Client: The surface this minibinder covers is a β-strand and a neighbouring helix of a thioesterase from Balneolaceae.

The target sequence is: MIRPEYNKSLFPHWSTLPIRFRDLDPLNHVNNAIFSTYYEEARIEFIQEVNKLASELKNGYSFVLANIEIEFIRPVEYPNNILIGTGIKSLGNSSITSFQAIYTGDEKKLVSVAEAHGVWFDLSKQRPTKIPDIPDTEKYMLSNSLFE

The starting binder is: MRRVVLLEDDPEDLSPSSVALAEAVKRQNARTGLSFVPVVVVEVDDDGDGYHQRVKISLFFSYEDAERFADELRR

How do they meet?

Consultant: The structures and the effects on binding are all computed, not measured. The binder's third strand pairs with the target strand running from A66 to F72. Its first helix lies across target A33, S36 and E40, and the following loop reaches target V64, F121 and Q126. Each design is compared with the baseline, the best sequence up to that point.

Client: Binder F36, in that loop, rests against target V64. What does F to I at position 36 do?

Consultant: It is predicted to weaken binding, so the baseline stays. The isoleucine only grazes target V64, which suggests that a shorter, branched side chain cannot fill the space the ring occupies.

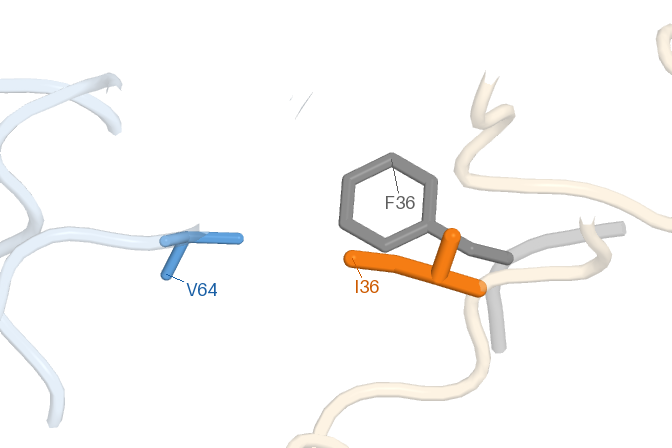
F to I at position 36 beside target V64, with the old side chain gray, the new one orange and target residues blue. Each close-up shows one of several predicted models, with close polar atoms joined by dashes; the text follows the consensus of the predictions, so the two can differ.

Client: What about Q to M at position 28, H to W at 52 and K to Y at 56? Helix residue Q28 touches target V64 and hydrogen-bonds to the L65 backbone. Loop residue H52 hydrogen-bonds to target R3 and E71 and touches I73, while strand residue K56 meets target E69.

Consultant: Together they are predicted to diminish binding and are dropped. All three new side chains still touch the target, but the hydrogen bonds from positions 28 and 52 disappear. Added bulk probably fails to replace those polar contacts.

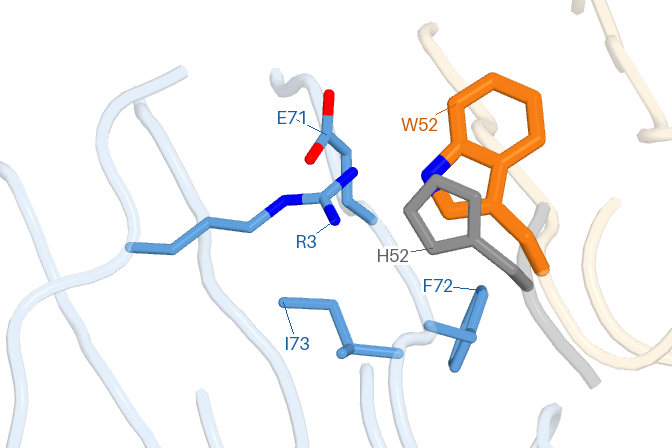
H to W at position 52, with target R3, E71, F72 and I73.

Client: Take S to E at position 17, A to S at 20 and I to P at 57. Binder S17 and A20 lie by target A33, and binder I57 pairs its backbone with target I68.

Consultant: This design is predicted to be strongly deleterious, and it has no reliable placement on the target. Proline lacks the backbone NH used in strand pairing, making it a plausible cause, though the helix mutations may contribute.

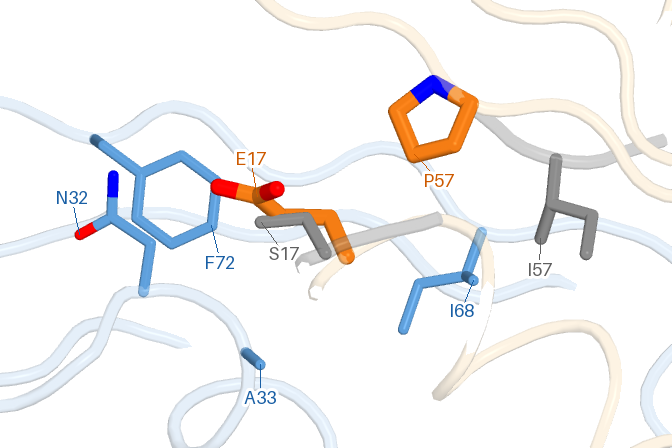
I to P at position 57 and S to E at 17, laid onto the earlier pose near target N32, A33, I68 and F72.

Client: How about L to A at position 34, K to S at 56 and L to A at 59? Loop residue L34 contacts target V64, F121 and Q126. On the binder strand, K56 touches target E69 and L59 pairs with target A66.

Consultant: These are predicted to strengthen binding, and all three enter the baseline. The strand contacts persist. Binder A34 only brushes target Q126, while binder F36 and F61 gain contact with target F121. A smaller residue at 34 may let those rings settle closer, but this design does not isolate it.

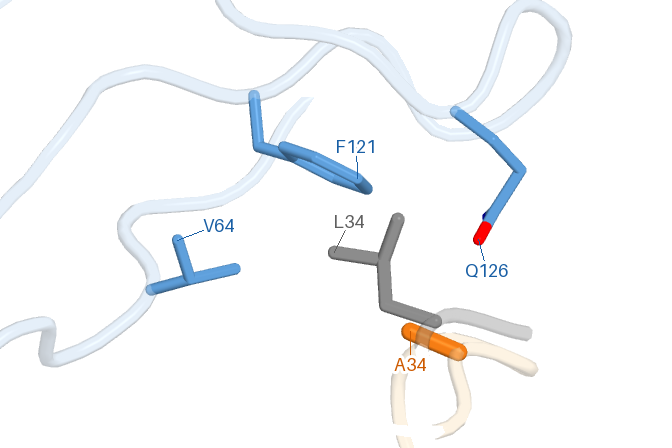
L to A at position 34, with target V64, F121 and Q126.

Client: Binder F61, just past the strand, now lies against target F121 and P128. What about F to Y at position 61?

Consultant: That is predicted to be neutral, and phenylalanine stays. Tyrosine touches both residues more lightly, and its hydroxyl appears to add nothing useful.

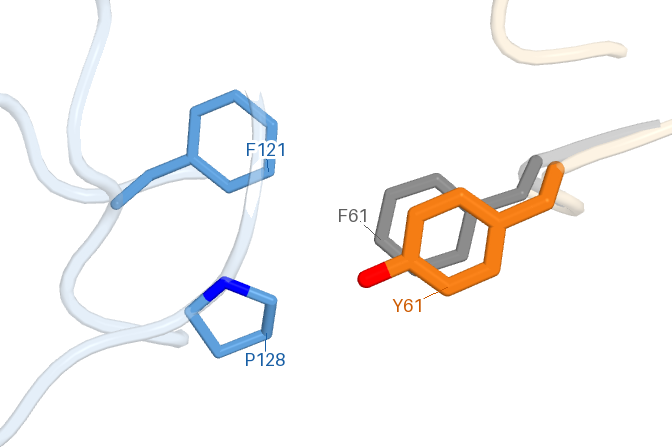
F to Y at position 61, with target F121 and P128.

Client: Consider R to V at position 31, Q to F at 53 and R to M at 54. Helix residue R31 hydrogen-bonds to target S62. On the binder strand, Q53 pairs with target F72 and R54 touches target E71.

Consultant: The combination is predicted to be deleterious and is set aside. Binder F53 keeps the pairing and reaches target N32, but V31 has no lasting contact and M54 only skims the target strand. Losing the arginine contacts may outweigh what the ring adds.

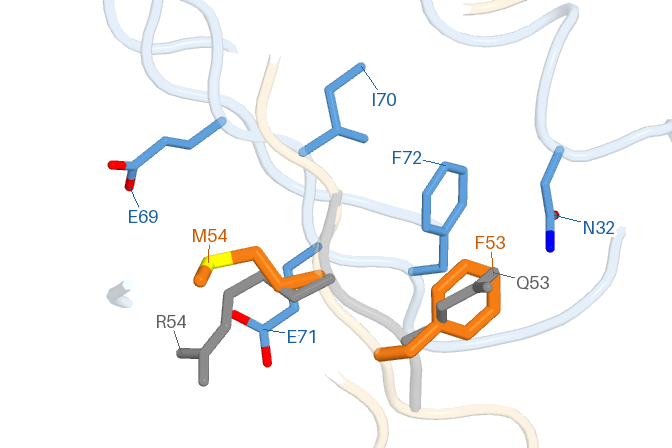
Q to F at position 53 and R to M at 54, with target N32 and E69 through F72.

Client: Binder N29, in the first helix, has no consistent contact with the target. What happens with N to P at position 29?

Consultant: It is predicted to boost binding greatly and joins the baseline. The proline sits against target V64. Binder L21 gains target F72, V25 gains target I68, and Q28 moves its hydrogen bond from the backbone of target L65 to that of S36. Proline often disrupts helices, but here it may reshape this one to fit the hydrophobic surface better.

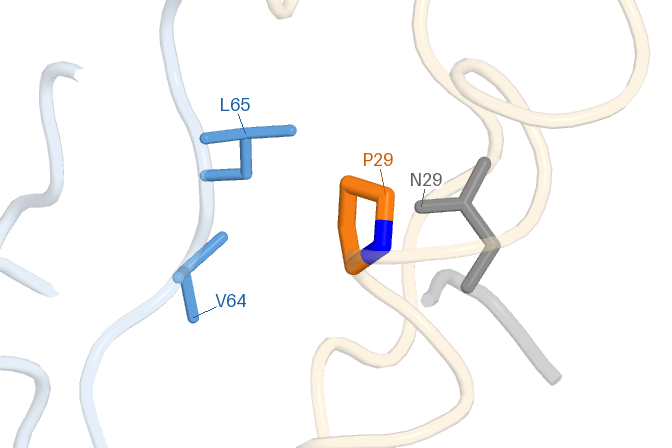
N to P at position 29, with the old binder laid onto the new pose beside target V64 and L65.

Client: What of A to G at position 20, A to R at 34 and I to V at 57? Binder A20 grazes target A33, A34 now touches target V64, and I57 makes backbone hydrogen bonds to target N67 and I68.

Consultant: They are predicted to weaken binding sharply and are not kept. Valine preserves the strand bonds, while arginine leaves target V64 for F121 and Q126. Binder V25 loses target I68. A helix loosened by glycine or a loop crowded by arginine could be responsible.

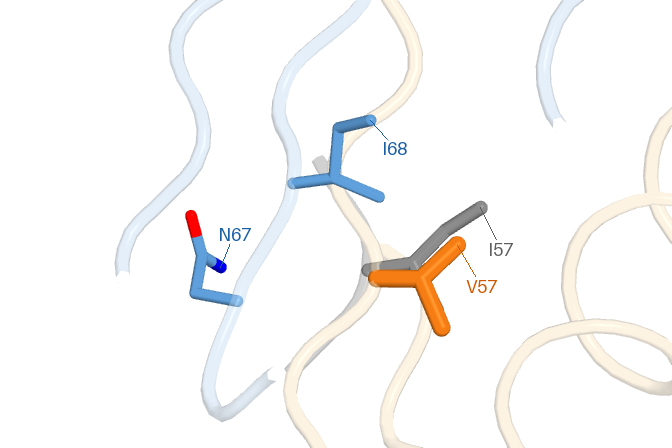
I to V at position 57, with target N67 and I68.

Client: And A to L at position 34 alone, replacing the alanine against target V64?

Consultant: Restoring leucine is predicted to diminish binding, so alanine stays. Leucine reaches target V64, F121 and Q126, but binder F36 loses target F121, and binder T32 loses its hydrogen bonds to target S62 and F63. Bulk here seems to gain contacts at its neighbours' expense.

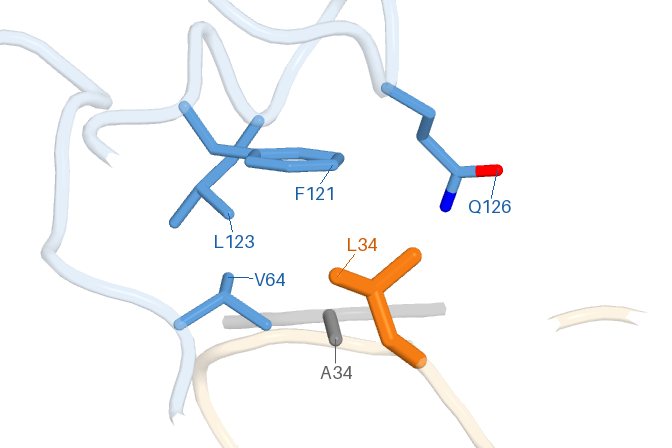
A to L at position 34, with target V64, F121, L123 and Q126.

Client: What does A to E at position 20 do, where alanine lightly touches target A33?

Consultant: It is predicted to leave binding about the same and is not adopted. Glutamate hydrogen-bonds to target N31 and rests on A33. The cost of stripping water from a charged group may cancel that gain.

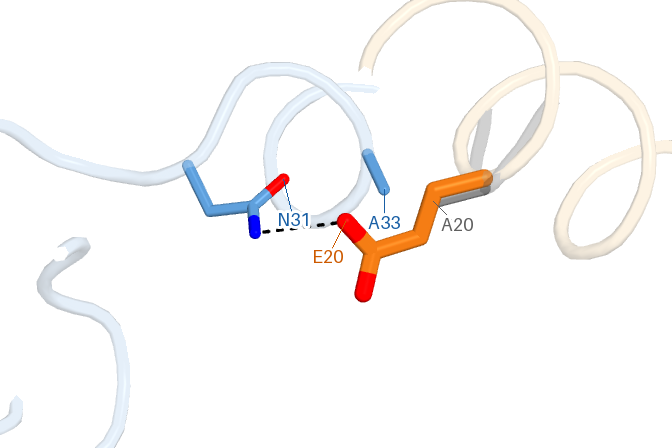
A to E at position 20, with target N31 and A33.

Client: Suppose the mutations are L to G at position 21, V to A at 55 and S to Y at 56. Binder L21 contacts target A33 and F72, V55 pairs with target I70, and S56 hydrogen-bonds to target N67 and touches E69.

Consultant: That set is predicted to diminish binding severely, leaving the baseline unchanged. No dependable bound arrangement emerges, so the new contacts are unknown. Trimming hydrophobic side chains from both helix and strand may remove too much support.

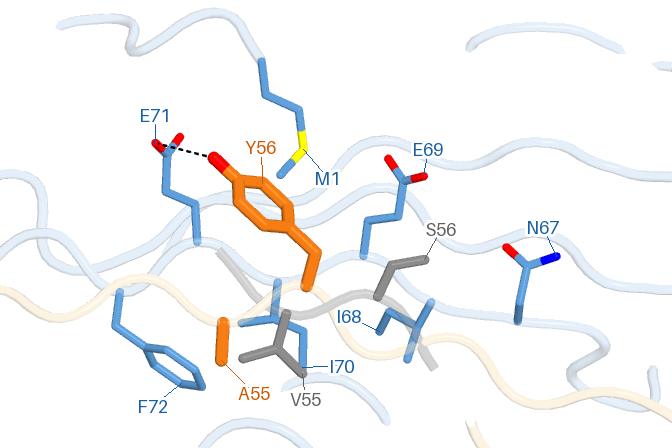
S to Y at position 56 and V to A at 55, with target N67 through F72.

Client: Within the helix, what about L to F at position 21, A to V at 24 and R to H at 31? Binder L21 touches target A33 and F72, A24 brushes target A33 and S36, and R31 now forms a salt bridge with target E40.

Consultant: These are predicted to be highly deleterious and are discarded. Phenylalanine adds target N32 and valine presses on target S36, but histidine loses the salt bridge and the binder shifts. The larger residues at 21 and 24 may push the helix out of place.

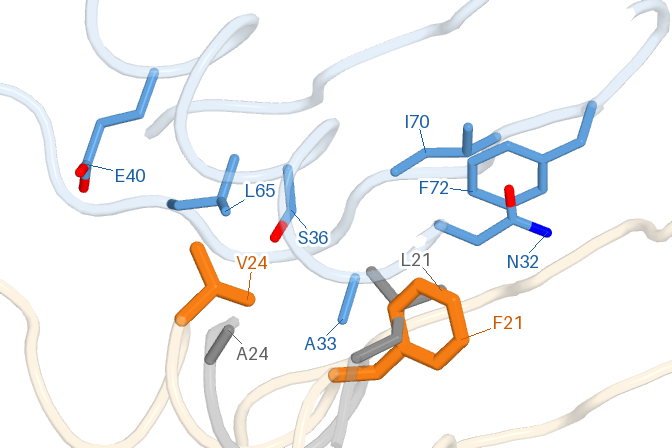
L to F at position 21 and A to V at 24, with target residues including N32, A33, S36 and F72.

Client: How do R to P at position 31, V to R at 55 and A to W at 59 fare? Binder R31 bridges to target E40, while V55 and A59 pair with target I70 and A66.

Consultant: They are predicted to weaken binding greatly, and none is kept. Strand pairing survives and the new proline touches target V64 and F121. However, the salt bridge goes, binder P29 leaves target V64, and binder T32 loses its hydrogen bonds. A second proline may distort the helix end.

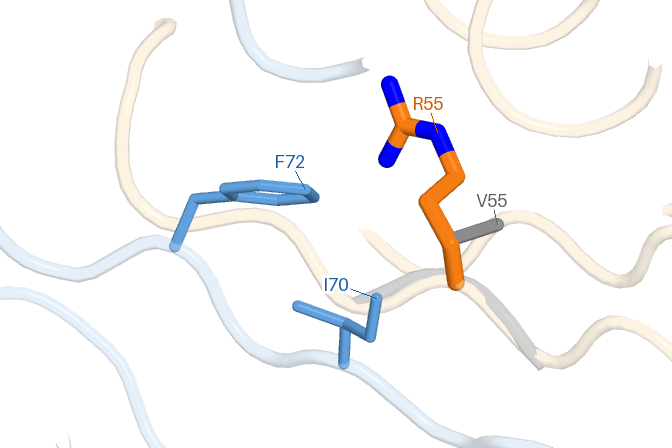
V to R at position 55, with target I70 and F72.

Client: Take A to E at position 24, P to V at 38 and S to F at 58. Binder A24 lies near target A33 and S36, loop residue P38 has no stable contact, and S58 hydrogen-bonds to target N67.

Consultant: This design is predicted to diminish binding markedly, so the baseline holds. Glutamate hydrogen-bonds to target T37, and phenylalanine touches target N67 without the hydrogen bond. Binder Q28 and P29 lose target L65 and V64, respectively, again suggesting a displaced helix.

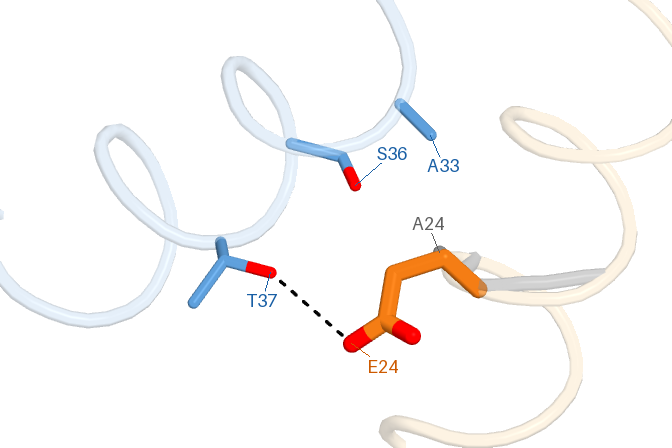
A to E at position 24, with target A33, S36 and T37.

Client: What about A to E at position 20, S to K at 56 and A to L at 59? Binder A20 grazes target A33, S56 contacts target N67 and E69, and A59 pairs with target A66.

Consultant: The trio is predicted to be beneficial and becomes the baseline. Glutamate hydrogen-bonds to target N31, lysine lies along target N67 and E69, and leucine contacts target L65 and A66. Hydrogen bonds to target N67 are lost. Since glutamate alone is predicted to be neutral, the restored lysine and leucine may supply the gain through fuller packing, though their shares cannot be separated.

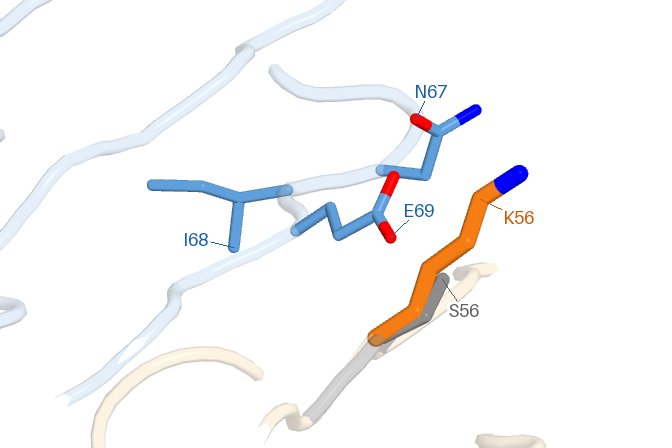
S to K at position 56, with target N67, I68 and E69.

Client: Consider L to T at position 21, Q to N at 28 and R to D at 54. Binder L21 touches target A33 and F72, Q28 hydrogen-bonds to target S36 and R43, and R54 forms a salt bridge with target E69.

Consultant: These mutations are predicted to weaken binding and are left out. Threonine hydrogen-bonds to the target A33 backbone but loses F72, and asparagine misses glutamine's hydrogen bonds. Aspartate sits near the acidic target residues E69 and E71. Shorter reach and charge repulsion are both plausible costs.

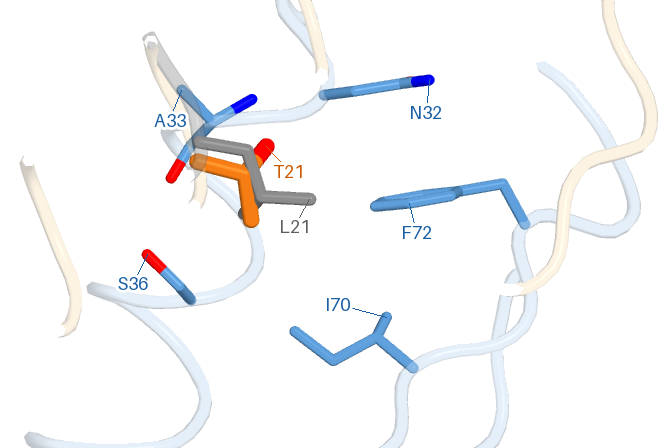
L to T at position 21, with target N32, A33, S36, I70 and F72.

Client: What follows from E to P at position 20, F to L at 36 and I to P at 57? Binder E20 hydrogen-bonds to target N31, F36 contacts target V64 and F121, and I57 pairs with target I68.

Consultant: They are predicted to be severely deleterious, and the binder cannot be placed with confidence. Both designs with proline at 57 share this result, consistent with broken strand pairing, although neither isolates that mutation.

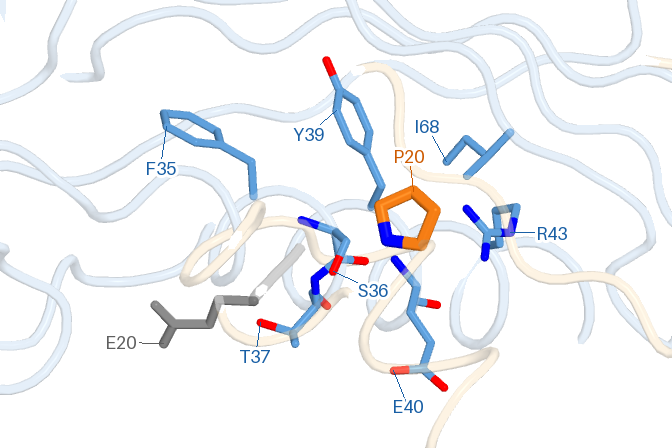
E to P at position 20, laid onto the earlier pose, with target residues including S36, T37 and E40.

Client: And A to L at position 34, S to Q at 58 and F to V at 61? Binder A34 touches target V64, S58 skims target A66 and N67, and F61 rests on target F121.

Consultant: The set is predicted to diminish binding and is not retained. Glutamine hydrogen-bonds to target N67, but valine loses target F121 and leucine only brushes target F121 and Q126. Binder T32 again loses its bonds to target S62 and F63, so leucine probably contributes, as it does alone.

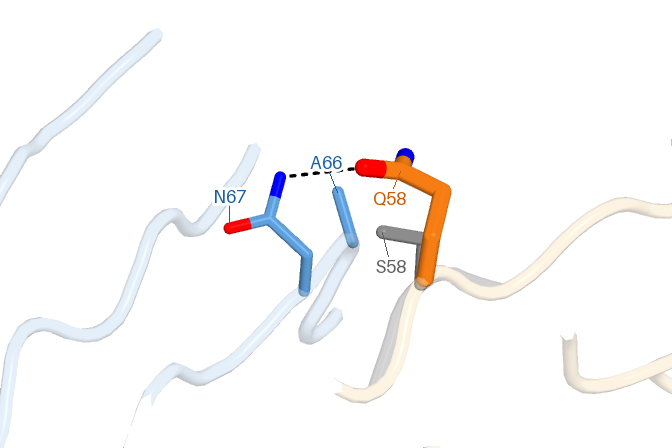
S to Q at position 58, with target A66 and N67.

Client: What does R to D at position 31 do, given the arginine's salt bridge to target E40?

Consultant: Reversing the charge is predicted to weaken binding, so arginine stays. Aspartate hydrogen-bonds to target S62 instead, binder P29 loses target V64, and binder T32 changes partners. The salt bridge likely helps hold the helix end in position.

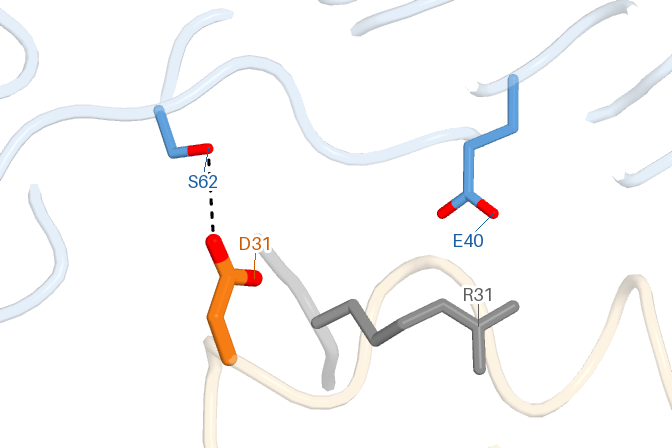
R to D at position 31, with target E40 and S62.

Client: Which design is best overall?

Consultant: It carries A to E at position 20, N to P at 29 and L to A at 34, which together are predicted to strengthen binding greatly over the start, with a confidently modelled interface. Its sequence is: MRRVVLLEDDPEDLSPSSVELAEAVKRQPARTGASFVPVVVVEVDDDGDGYHQRVKISLFFSYEDAERFADELRR

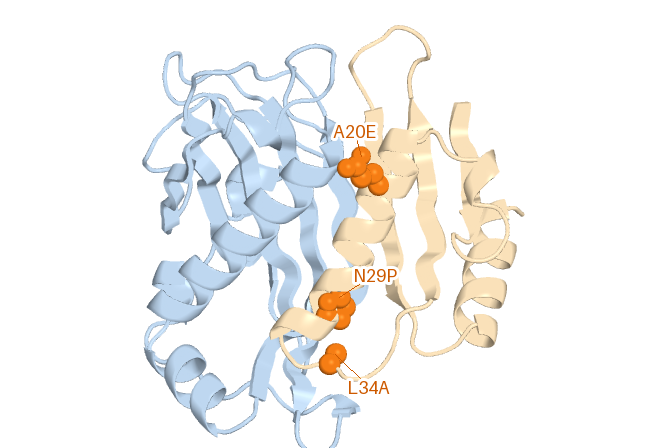
The final complex, with the target pale blue, the binder pale orange and side chains that differ from the start as orange spheres.

Client: What does this target want from a binder?

Consultant: The predictions favor a strand whose backbone at positions 53, 55, 57 and 59 pairs with target F72, I70, I68 and A66. Arginine at 54 and lysine at 56 suit the acidic patch around target E69, and leucine at 59 covers target L65, though that evidence comes from combined mutations.

In the helix, they favor proline at 29 against target V64 and arginine at 31 opposite target E40, each supported by a single mutation. Less directly, they support hydrophobic leucine at 21, a small residue at 24 and hydrogen-bonding glutamine at 28. In the loops, they favor alanine at 34 and aromatic rings at 36 and 61 around target F121.

They disfavor bulk at 34 and an acid at 31, and probably also proline in the pairing strand, glycine in the helix and an acid at 54.